# An antibody Fv against the sulfur relay protein TusB

The starting design is an antibody Fv, with paired heavy and light variable domains, modelled against the sulfur relay protein TusB from Endozoicomonas. Every structure and binding outcome here is a computed prediction, with no experimental measurement behind it.

Target sequence: MATLHTVNKTGQPLELCLRALNAGDNVLLLEEGVYALYEASDVLSDLLKHVAVYVLEADVLARGMTNRDNLDIGMVDYQGFVELTEANDKVVSWF

Starting design: VH: QVQLVQSGAEVKKPGASVKVSCKAFGYSLTLRFMHWVRQAPGQGLEWVGWINPKSGETNYAQKFQGRVTMTRDTSISTAYMELSRLRSDDTAVYYCARRGDTPDSFGIWGQGTMVTVSS VL: DIQMTQSPSSVSASVGDRVTIACRASESIDSFLNWYQQRPGKAPQLLIYAASNLQSGVPSRFSGSGSGTDFTLTINSLQPEDFATYYCQQYDDLPWTFGGGTKLEIK

Predicted complex (target, then binder):
């Protein structure tokens, strides 16, 4: 059973998400969660060792951000978000 | 269906350069980093480096620094690896690979490109 | 660089046998280890990620275990298609490095 974890905010929501992950789960950063690309890149680098990690491109572009630390994170549009939701058995949100 | 298709075998002389292509099908090339891994005949696997196809940024294993150049052309969904100043010990099959839906692992591989360096 | 050592370098076995392949890292890599299968003339294929998790579509006769520096791939009840070369690979730190391989041959 695979869970898509959506993370709307850095800090504690992201930290709690990390403790709940199982093998085969996926993480999608969206809204203010995309700030992790700058504020928590070491955390994301470690996270990539455990699960696939995605960011919602619309939220990244809206904040004028880039993948400046070159993390192998999937940048997805809204269609990609829908596909992620469909590919997982359930969705859990962290905000 | 995600697939990586590489250019054909090459025979080169020492001192020459080779450029191997890797065309991505079934996904946007910029979704994932592209890695290159080589395998000398009868030998194990050796990581060469990666390219971020979105930005063009690269990271090369120190052994190849100064001789390898990784590039891409997103308009044709193709990544490239160029190796210069070839030596006989560069004879190998060169693979492109990317992560699948799992953690840092190579879930998707090209078919490989044999590069032979001989006098 | 983190060196990965596989043993044995080759093993002969029969269909139906149980085979165990070892992989040792030169320093702790926690559980950040992958196993690949490579058939002659083909690209490697991912079998196991994060030391013990089967990749989708891999038969349950394959299993992985270990953490830290010592890791094991086990194949229960060998099938004809399992005769190949097996590689471990660490992804704890760049450069990512592979073991030297274990060739599994039919007896």
């Amino acid at each position: 059973m695979a869970t898509l974890h959506t993370v709307n905010k850095t800090g504690q929501p992201l930290e709690l998400c990390l403790r709940a992950l199982n093998a085969g789960d996926n993480v999608l950063l969206l809204e203010e969660g995309v700030y992790a690309l700058y504020e928590a890149s070491d955390v994301l680098s470690d996270l990539l060792k455990h699960v696939a990690v995605y960011v919602l491109e619309a939220d990244v572009l809206a904040r004028g951000m880039t993948n400046r630390d070159n993390l192998d994170i999937g940048m997805v549009d809204y269609q990609g978000f829908v596909e992620l939701t469909e590919a997982n058995d359930k969705v859990v949100s962290w905000f | 269906q995600v697939q990586l298709v590489q250019s054909g075998a090459e025979v080169k002389k020492p001192g020459a350069s080779v450029k191997v292509s890797c065309k991505a099908f079934g996904y946007s090339l910029t979704l994932r980093f592209m890695h290159w891994v080589r395998q000398a005949p009868g030998q194990g696997l050796e990581w060469v480096g990666w390219i971020n196809p979105k930005s063009g940024e690269t990271n090369y294993a120190q052994k190849f620094q100064g001789r390898v150049t990784m590039t891409r052309d997103t308009s044709i969904s193709t990544a490239y690896m160029e190796l210069s100043r070839l030596r006989s010990d560069d004879t190998a099959v060169y693979y492109c690979a990317r992560r699948g839906d799992t953690p840092d692992s190579f879930g998707i591989w090209g078919q490989g490109t044999m590069v032979t360096v001989s006098s | 660089d983190i060196q990965m050592t596989q043993s044995p370098s080759s093993v002969s076995a029969s269909v139906g046998d149980r085979v165990t392949i070892a992989c040792r890292a030169s320093e702790s890599i926690d559980s950040f280890l992958n196993w690949y299968q490579q058939r002659p003339g083909k690209a490697p294929q991912l079998l196991i990620y994060a030391a013990s998790n089967l990749q989708s579509g891999v038969p349950s006769r394959f299993s992985g275990s270990g953490s830290g520096t010592d890791f094991t791939l086990t194949i229960n009840s060998l099938q004809p298609e399992d005769f190949a070369t097996y590689y471990c690979q660490q992804y704890d730190d760049l450069p990512w490095t592979f073991g030297g391989g274990t060739k599994l041959e039919i007896k």

Numbering runs sequentially along each chain rather than following an antibody scheme. In CDR-H1, heavy L31 and R32 rest on target G74, and R32 also hydrogen-bonds to target Y54. Heavy F33 lies along the target loop from N70 to D72, while heavy W50, N52 and E57 gather around N70 and heavy R99 meets D72.

A second patch centres on a helical stretch of the target, L48 to H50. Heavy D104 pairs its backbone with that of L48, heavy P103 and light F32 cover K49 and H50, and light Y91 and D92 hold K49. Each mutant is made from the best design so far, called the template, and compared with it.

## Heavy R32K + N52P

These substitutions are predicted to weaken binding greatly. In the template, heavy R32 hydrogen-bonds to target Y54 and heavy N52 to target N70. Lysine has a shorter reach than arginine and proline has no hydrogen-bond donor, so both links may suffer, but the mutant cannot be placed reliably enough to tell.

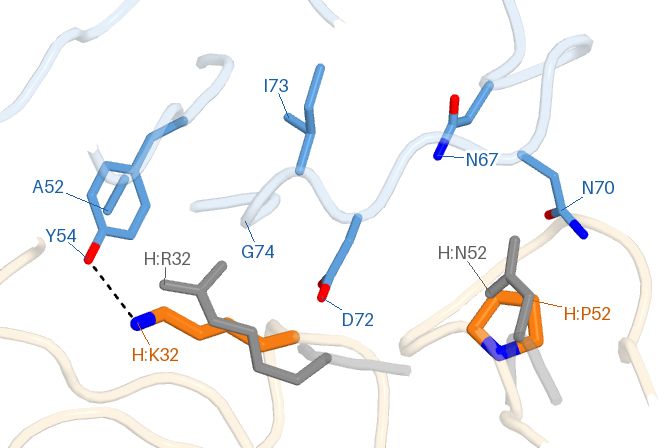
Heavy R32K and N52P, with old side chains in gray, new ones in orange and target residues, including Y54, N70 and G74, in blue. Throughout, dashed lines are the polar contacts of just the one model drawn; only those that persist from model to model count as bonds in the text.

## Heavy D101L + light Y91K

Predicted binding is weaker with this pair. Heavy D101 in CDR-H3 only grazes the target, and the leucine gains a backbone hydrogen bond to target Y54, although heavy R32 loses its hold on that residue. Light Y91K gives up the packing and hydrogen bond at target K49 and brings a positive charge near another, a plausible cost.

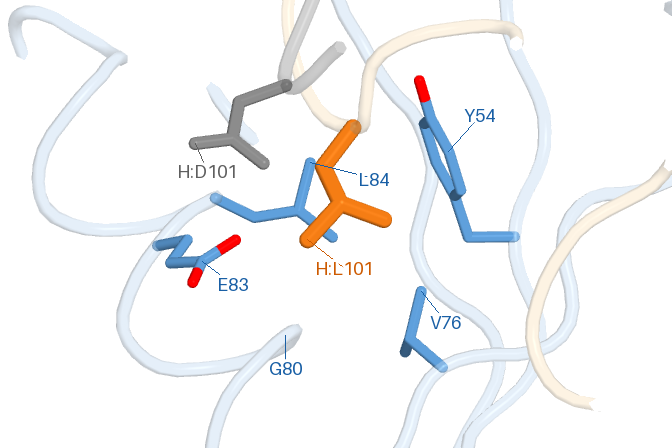
Heavy D101L with target Y54, V76, G80, E83 and L84.

## Heavy F33Y + heavy S55D + light F32V

The result is a large predicted loss, and the mutant has no dependable binding position. Valine offers less surface than the light F32 ring that covers target K49 and H50, while the heavy substitutions add a hydroxyl and a charge near target N70. Any of these could contribute.

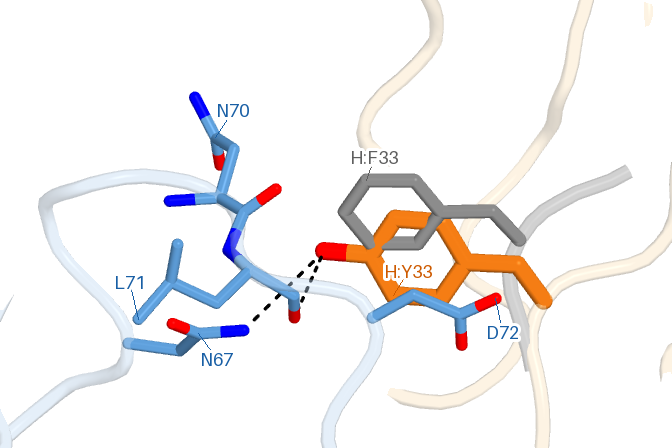
Heavy F33Y beside target N67, N70, L71 and D72.

## Heavy F33Y + heavy R99F + light N53Y

This mutant is predicted to bind worse, despite new contacts. Heavy Y33 adds hydrogen bonds to target N67 and the backbone of N70 and L71, light Y53 settles against target A23, and heavy F99 still meets target D72. However, heavy D104 loses its backbone bond to target L48, and heavy R32 its packing on target Y54. These losses may outweigh the additions.

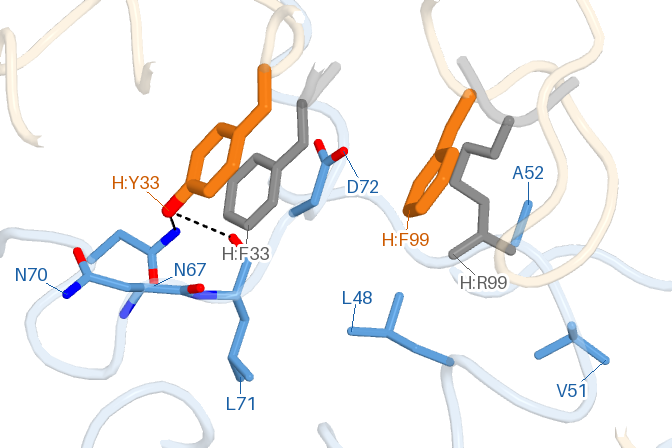
Heavy F33Y and R99F among target L48, N67, N70, L71 and D72.

## Heavy N52S + light F32R

Predicted binding is much weaker, and no trustworthy complex emerges. Serine may be too short to keep the hydrogen bond from heavy N52 to target N70. In CDR-L1, arginine replaces an aromatic face with a positive charge that target K49 could repel.

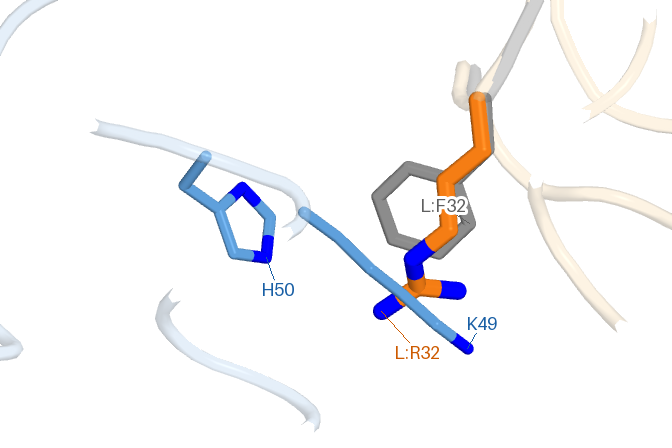
Light F32R next to target K49 and H50.

## Heavy L31G + W50R

Together these substitutions are predicted to strengthen binding, and the mutant becomes the template. Both positions actually give up packing, heavy 31 on target G74 and heavy 50 on target N70. The new contacts appear nearby: heavy T30 pairs backbone to backbone with target M75, heavy N52 bonds to the backbone of target D69, and heavy K54 moves its salt bridge from target E57 to D69. Glycine may let CDR-H1 settle against the target strand, though its effect cannot be separated from the arginine's.

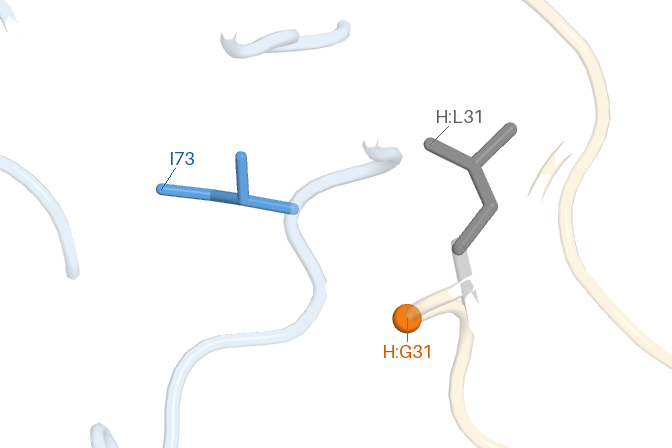
Heavy L31G near target I73.

## Heavy D101G + light F32Y

A large predicted loss follows. Light Y32 covers target K49 and H50 as phenylalanine does, while heavy G101 replaces the aspartate's hydrogen bond to target Y54 with one from its backbone. The Fv shifts, and heavy R32 leaves target Y54 for a salt bridge with target D72. Added flexibility in CDR-H3 is one possible cause.

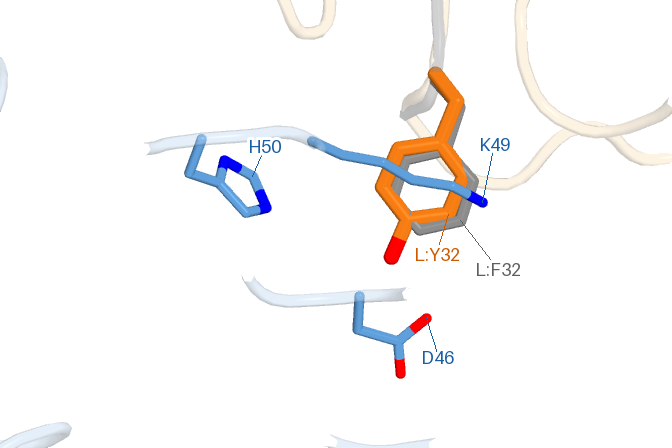
Light F32Y with target D46, K49 and H50.

## Heavy R32H + F33L

This CDR-H1 pair is predicted to bind better and is carried forward. Heavy H32 keeps target G74 but releases Y54, and heavy L33 keeps target L71 and D72 but releases N70. Around them, heavy H35 gains a hydrogen bond to target D72, heavy D104 packs against target L48, and the backbone pairing with target M75 passes from heavy T30 to G31. The links to target D69 disappear. The benefit may lie in how the neighbours settle, since the substituted residues themselves touch less.

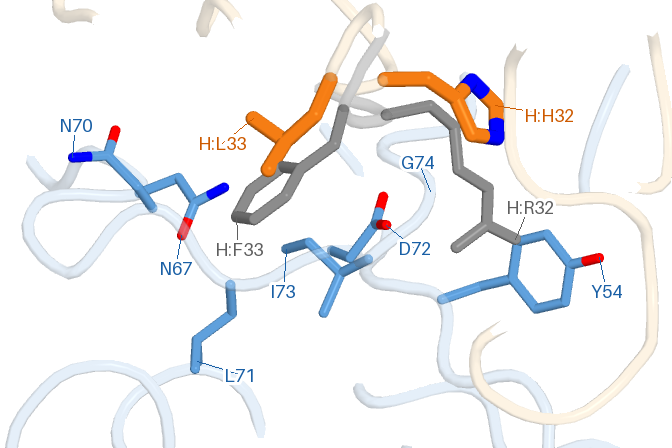
Heavy R32H and F33L with target Y54, N70, L71, D72 and G74.

## Heavy N52S + R99Y

The mutant is predicted to bind far worse, and its placement on the target is uncertain. In the template, heavy R99 of CDR-H3 lies against target L48 and D72 and bonds to the D72 backbone, which a rigid tyrosine ring may be unable to reproduce. Shortening heavy N52 also puts its bond to target N70 at risk.

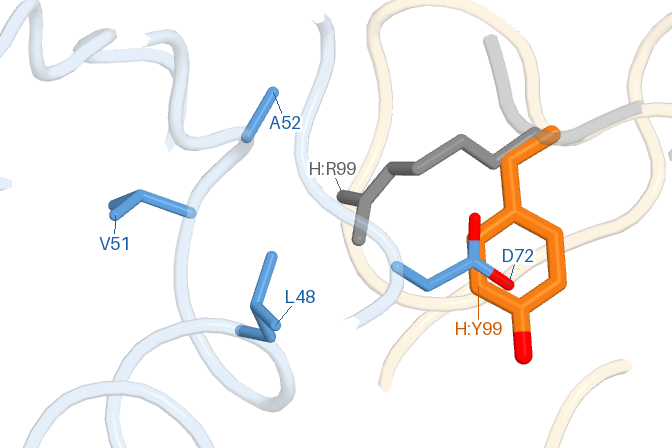
Heavy R99Y among target L48, V51, A52 and D72.

## Heavy L33F + E57K

These changes are predicted to weaken binding sharply. The restored phenylalanine regains its earlier contacts along target N70 to D72, but heavy H35 loses its bond to D72. In CDR-H2, heavy K57 rests on target D69, and the hydrogen bonds from heavy E57 and N52 to target N70 both vanish. New bonds to target D69 and N26 apparently do not compensate.

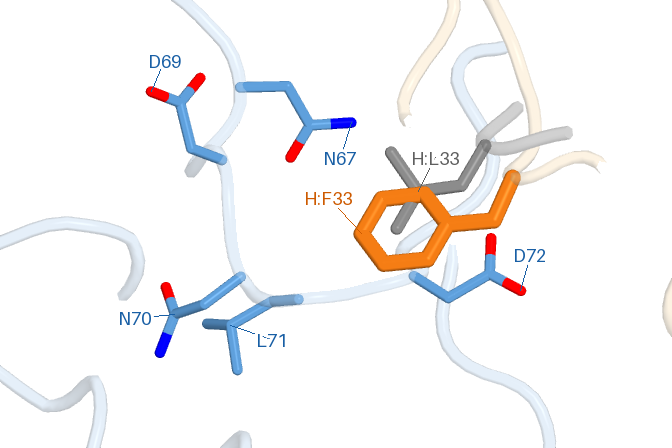
Heavy L33F beside target N67, D69, N70, L71 and D72.

## Heavy G100P + T102I

Predicted binding is far weaker. The original CDR-H3 residues only brush the target around A52, and neither replacement makes a lasting contact. Heavy D104, however, loses both its backbone bond and its packing with target L48. This suggests a change in loop shape, as might follow when proline replaces flexible glycine.

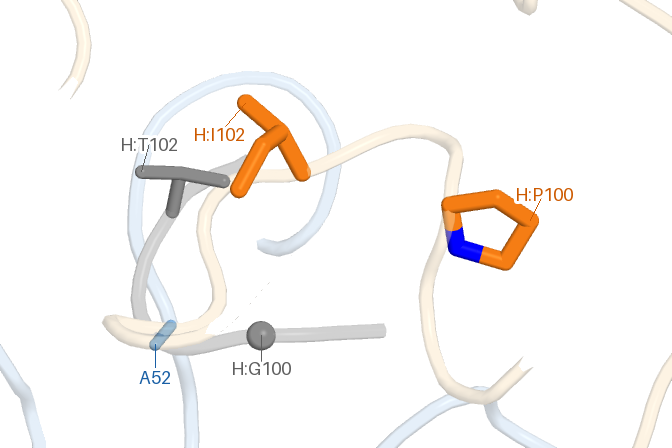
Heavy G100P and T102I near target A52.

## Heavy R50K + light Y49V

Predicted binding is essentially unchanged, and the template is retained. Arginine and lysine at heavy 50 both make only glancing contact with target N70. Valine at light 49, a framework position, removes a hydrogen bond to the backbone of target G24, and heavy P103 loses its packing on target K49. Both contacts seem dispensable in this setting.

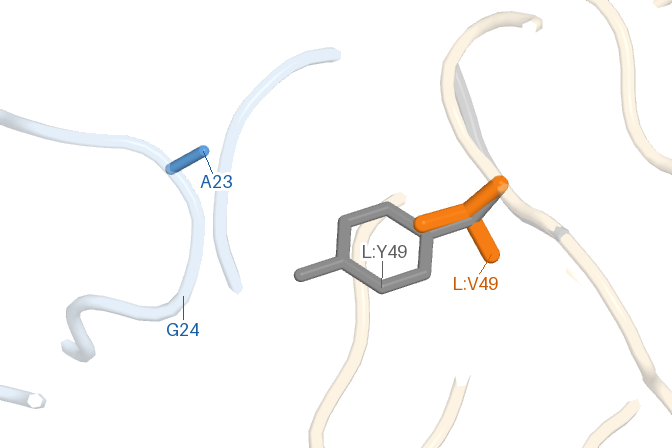
Light Y49V with target A23 and G24.

## Heavy G31Y + heavy R50W + light F32Y

This combination gives a predicted gain and becomes the template. Heavy Y31 preserves the backbone pairing with target M75, lays its ring against target E57, M75 and V76, and hydrogen-bonds to that glutamate. Heavy W50 restores the original packing on target N70, and light Y32 adds a hydrogen bond to target H50, while heavy L33 slips off target L71. Tyrosine seems suited to these partly polar surfaces because it offers both a ring and a hydroxyl, but no single substitution can take the credit.

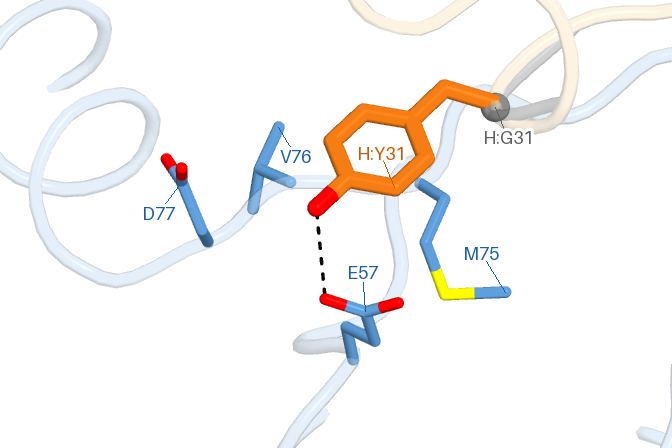
Heavy G31Y with target E57, M75, V76 and D77.

## Heavy L33M + heavy H35Y + light Y32F

Here the substitutions are predicted to weaken binding. Heavy M33 reaches target N70 as well as D72, heavy Y35 keeps a hydrogen bond to D72 and adds packing, and heavy R99 gains a salt bridge there. The light chain meanwhile loses the bonds from Y32 to target H50 and from Y49 to target G24. Those losses, or crowding near target D72, may be responsible, but the contacts do not settle it.

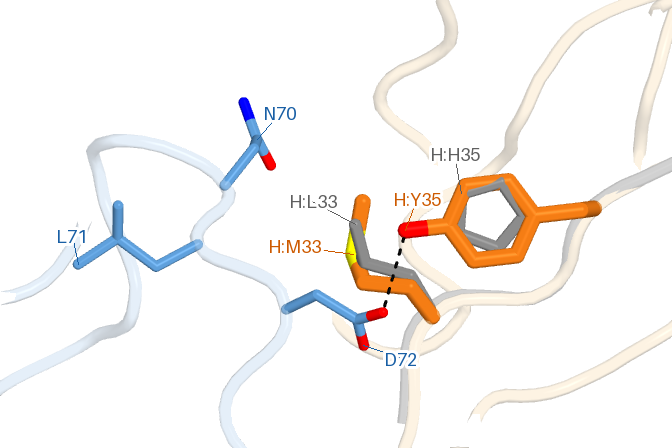
Heavy L33M and H35Y beside target N70, L71 and D72.

## Light Y49S + W96L

The outcome is a predicted loss. Light S49 drops the bond to target G24, light L96 in CDR-L3 loses a marginal contact with target D72, and heavy D104 stops packing against target L48. Since the G24 bond was lost earlier without a net penalty, the bulky tryptophan may matter as a support for neighbouring loops.

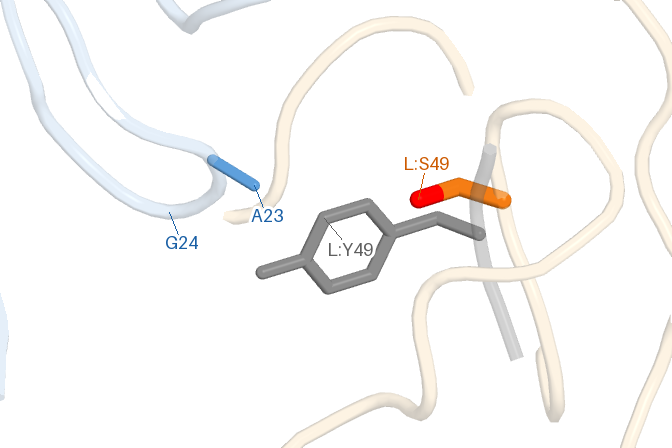
Light Y49S with target A23 and G24.

## Heavy Y31W + L33I + D104N

This mutant is predicted to bind much worse. The Fv shifts, with heavy W31 finding a different patch that includes target L37, V55 and V60, and heavy I33 moving from target D72 to N70. Heavy N104 removes a negative charge near target D72, which should be favorable in itself. Yet the backbone-to-backbone bonds with target M75 and L48 are gone, as is the bond from heavy H35 to D72. Broad new packing appears a poor exchange for that alignment.

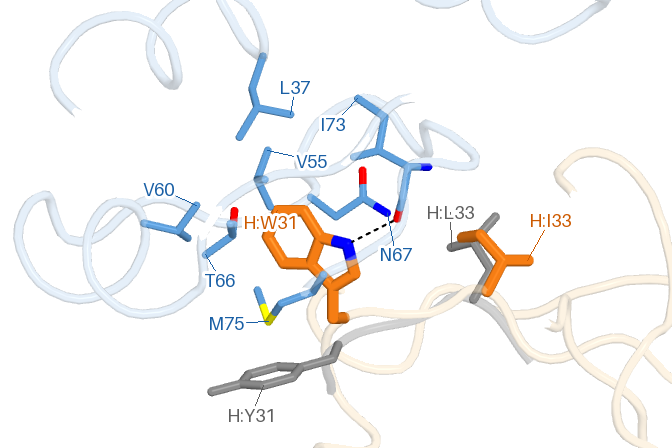
Heavy Y31W and L33I with target L37, V55, V60, N67 and M75.

## Heavy L33N + heavy R99V + light Y91D

The predicted loss is large, and the model finds no reliable arrangement. In the template, heavy R99 hydrogen-bonds to the backbone of target L48, V51 and D72, which a valine side chain cannot do. The other substitutions put small polar groups where heavy L33 meets target D72 and light Y91 meets target K49, so both patches probably suffer.

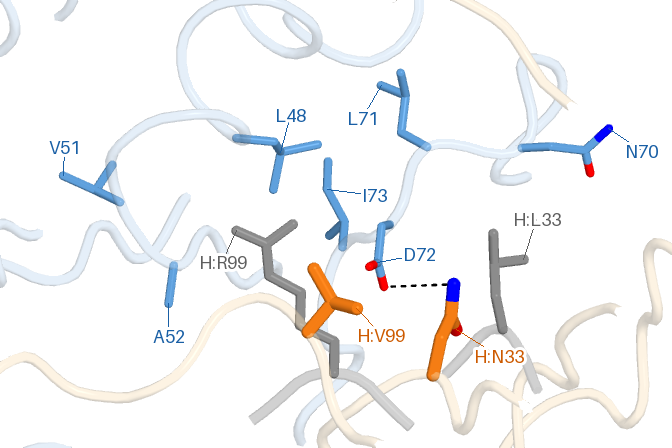
Heavy R99V and L33N among target L48, V51, N70, L71 and D72.

## Heavy W50H + light D92Y

With this pair, predicted binding is much weaker. Heavy H50 does not maintain the tryptophan's contact with target N70. Light Y92 keeps a backbone hydrogen bond to target K49 but cannot form the salt bridge. An earlier template did without heavy W50, so the lost charge pair is the likelier cause, though it is not tested alone.

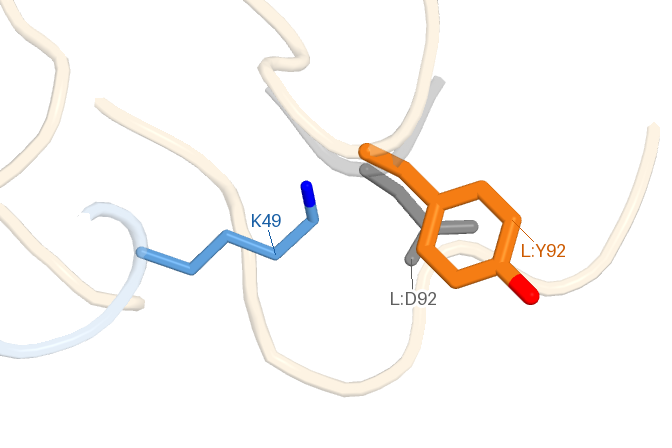
Light D92Y next to target K49.

## The final design

The best design overall carries heavy L31Y + heavy R32H + heavy F33L + light F32Y, with heavy W50 back as it began. It is predicted to bind far better than the starting design, and its interface is modelled with confidence.

Final design: VH: QVQLVQSGAEVKKPGASVKVSCKAFGYSLTYHLMHWVRQAPGQGLEWVGWINPKSGETNYAQKFQGRVTMTRDTSISTAYMELSRLRSDDTAVYYCARRGDTPDSFGIWGQGTMVTVSS VL: DIQMTQSPSSVSASVGDRVTIACRASESIDSYLNWYQQRPGKAPQLLIYAASNLQSGVPSRFSGSGSGTDFTLTINSLQPEDFATYYCQQYDDLPWTFGGGTKLEIK

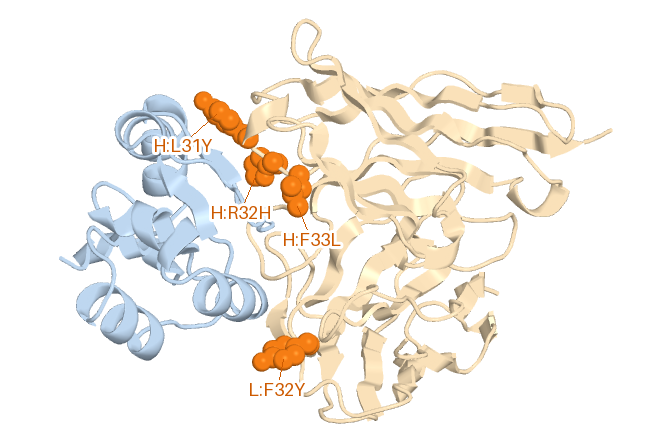
The whole final complex, with the target in pale blue, the binder in pale orange and side chains that differ from the start as orange spheres.

## What TusB asks of a binder

The predictions favor a binder that engages the target's backbone, through heavy 31 at target M75 and heavy D104 at target L48, with the long, hydrogen-bonding side chain of heavy R99 reaching target L48, V51 and D72. In CDR-H1 they favor tyrosine at heavy 31 against target E57, M75 and V76, followed by the moderately sized H32 and L33, with heavy H35 bonding to target D72. Around target N70, the preferred set is the polar heavy N52 and E57 beside the ring of heavy W50.

At target K49 and H50, the predictions favor aromatic packing with a complementary charge: tyrosines at light 32 and 91, and aspartate at light 92.

They disfavor mutants that replace heavy N52 or R99, put positive charge near target K49, remove its salt bridge, or alter CDR-H3 at heavy 100 to 102. Extra contacts are a poor guide when the backbone pairings are lost. Because every mutant combines substitutions, these preferences depend on context: light F32Y appears in both a large predicted loss and a predicted gain.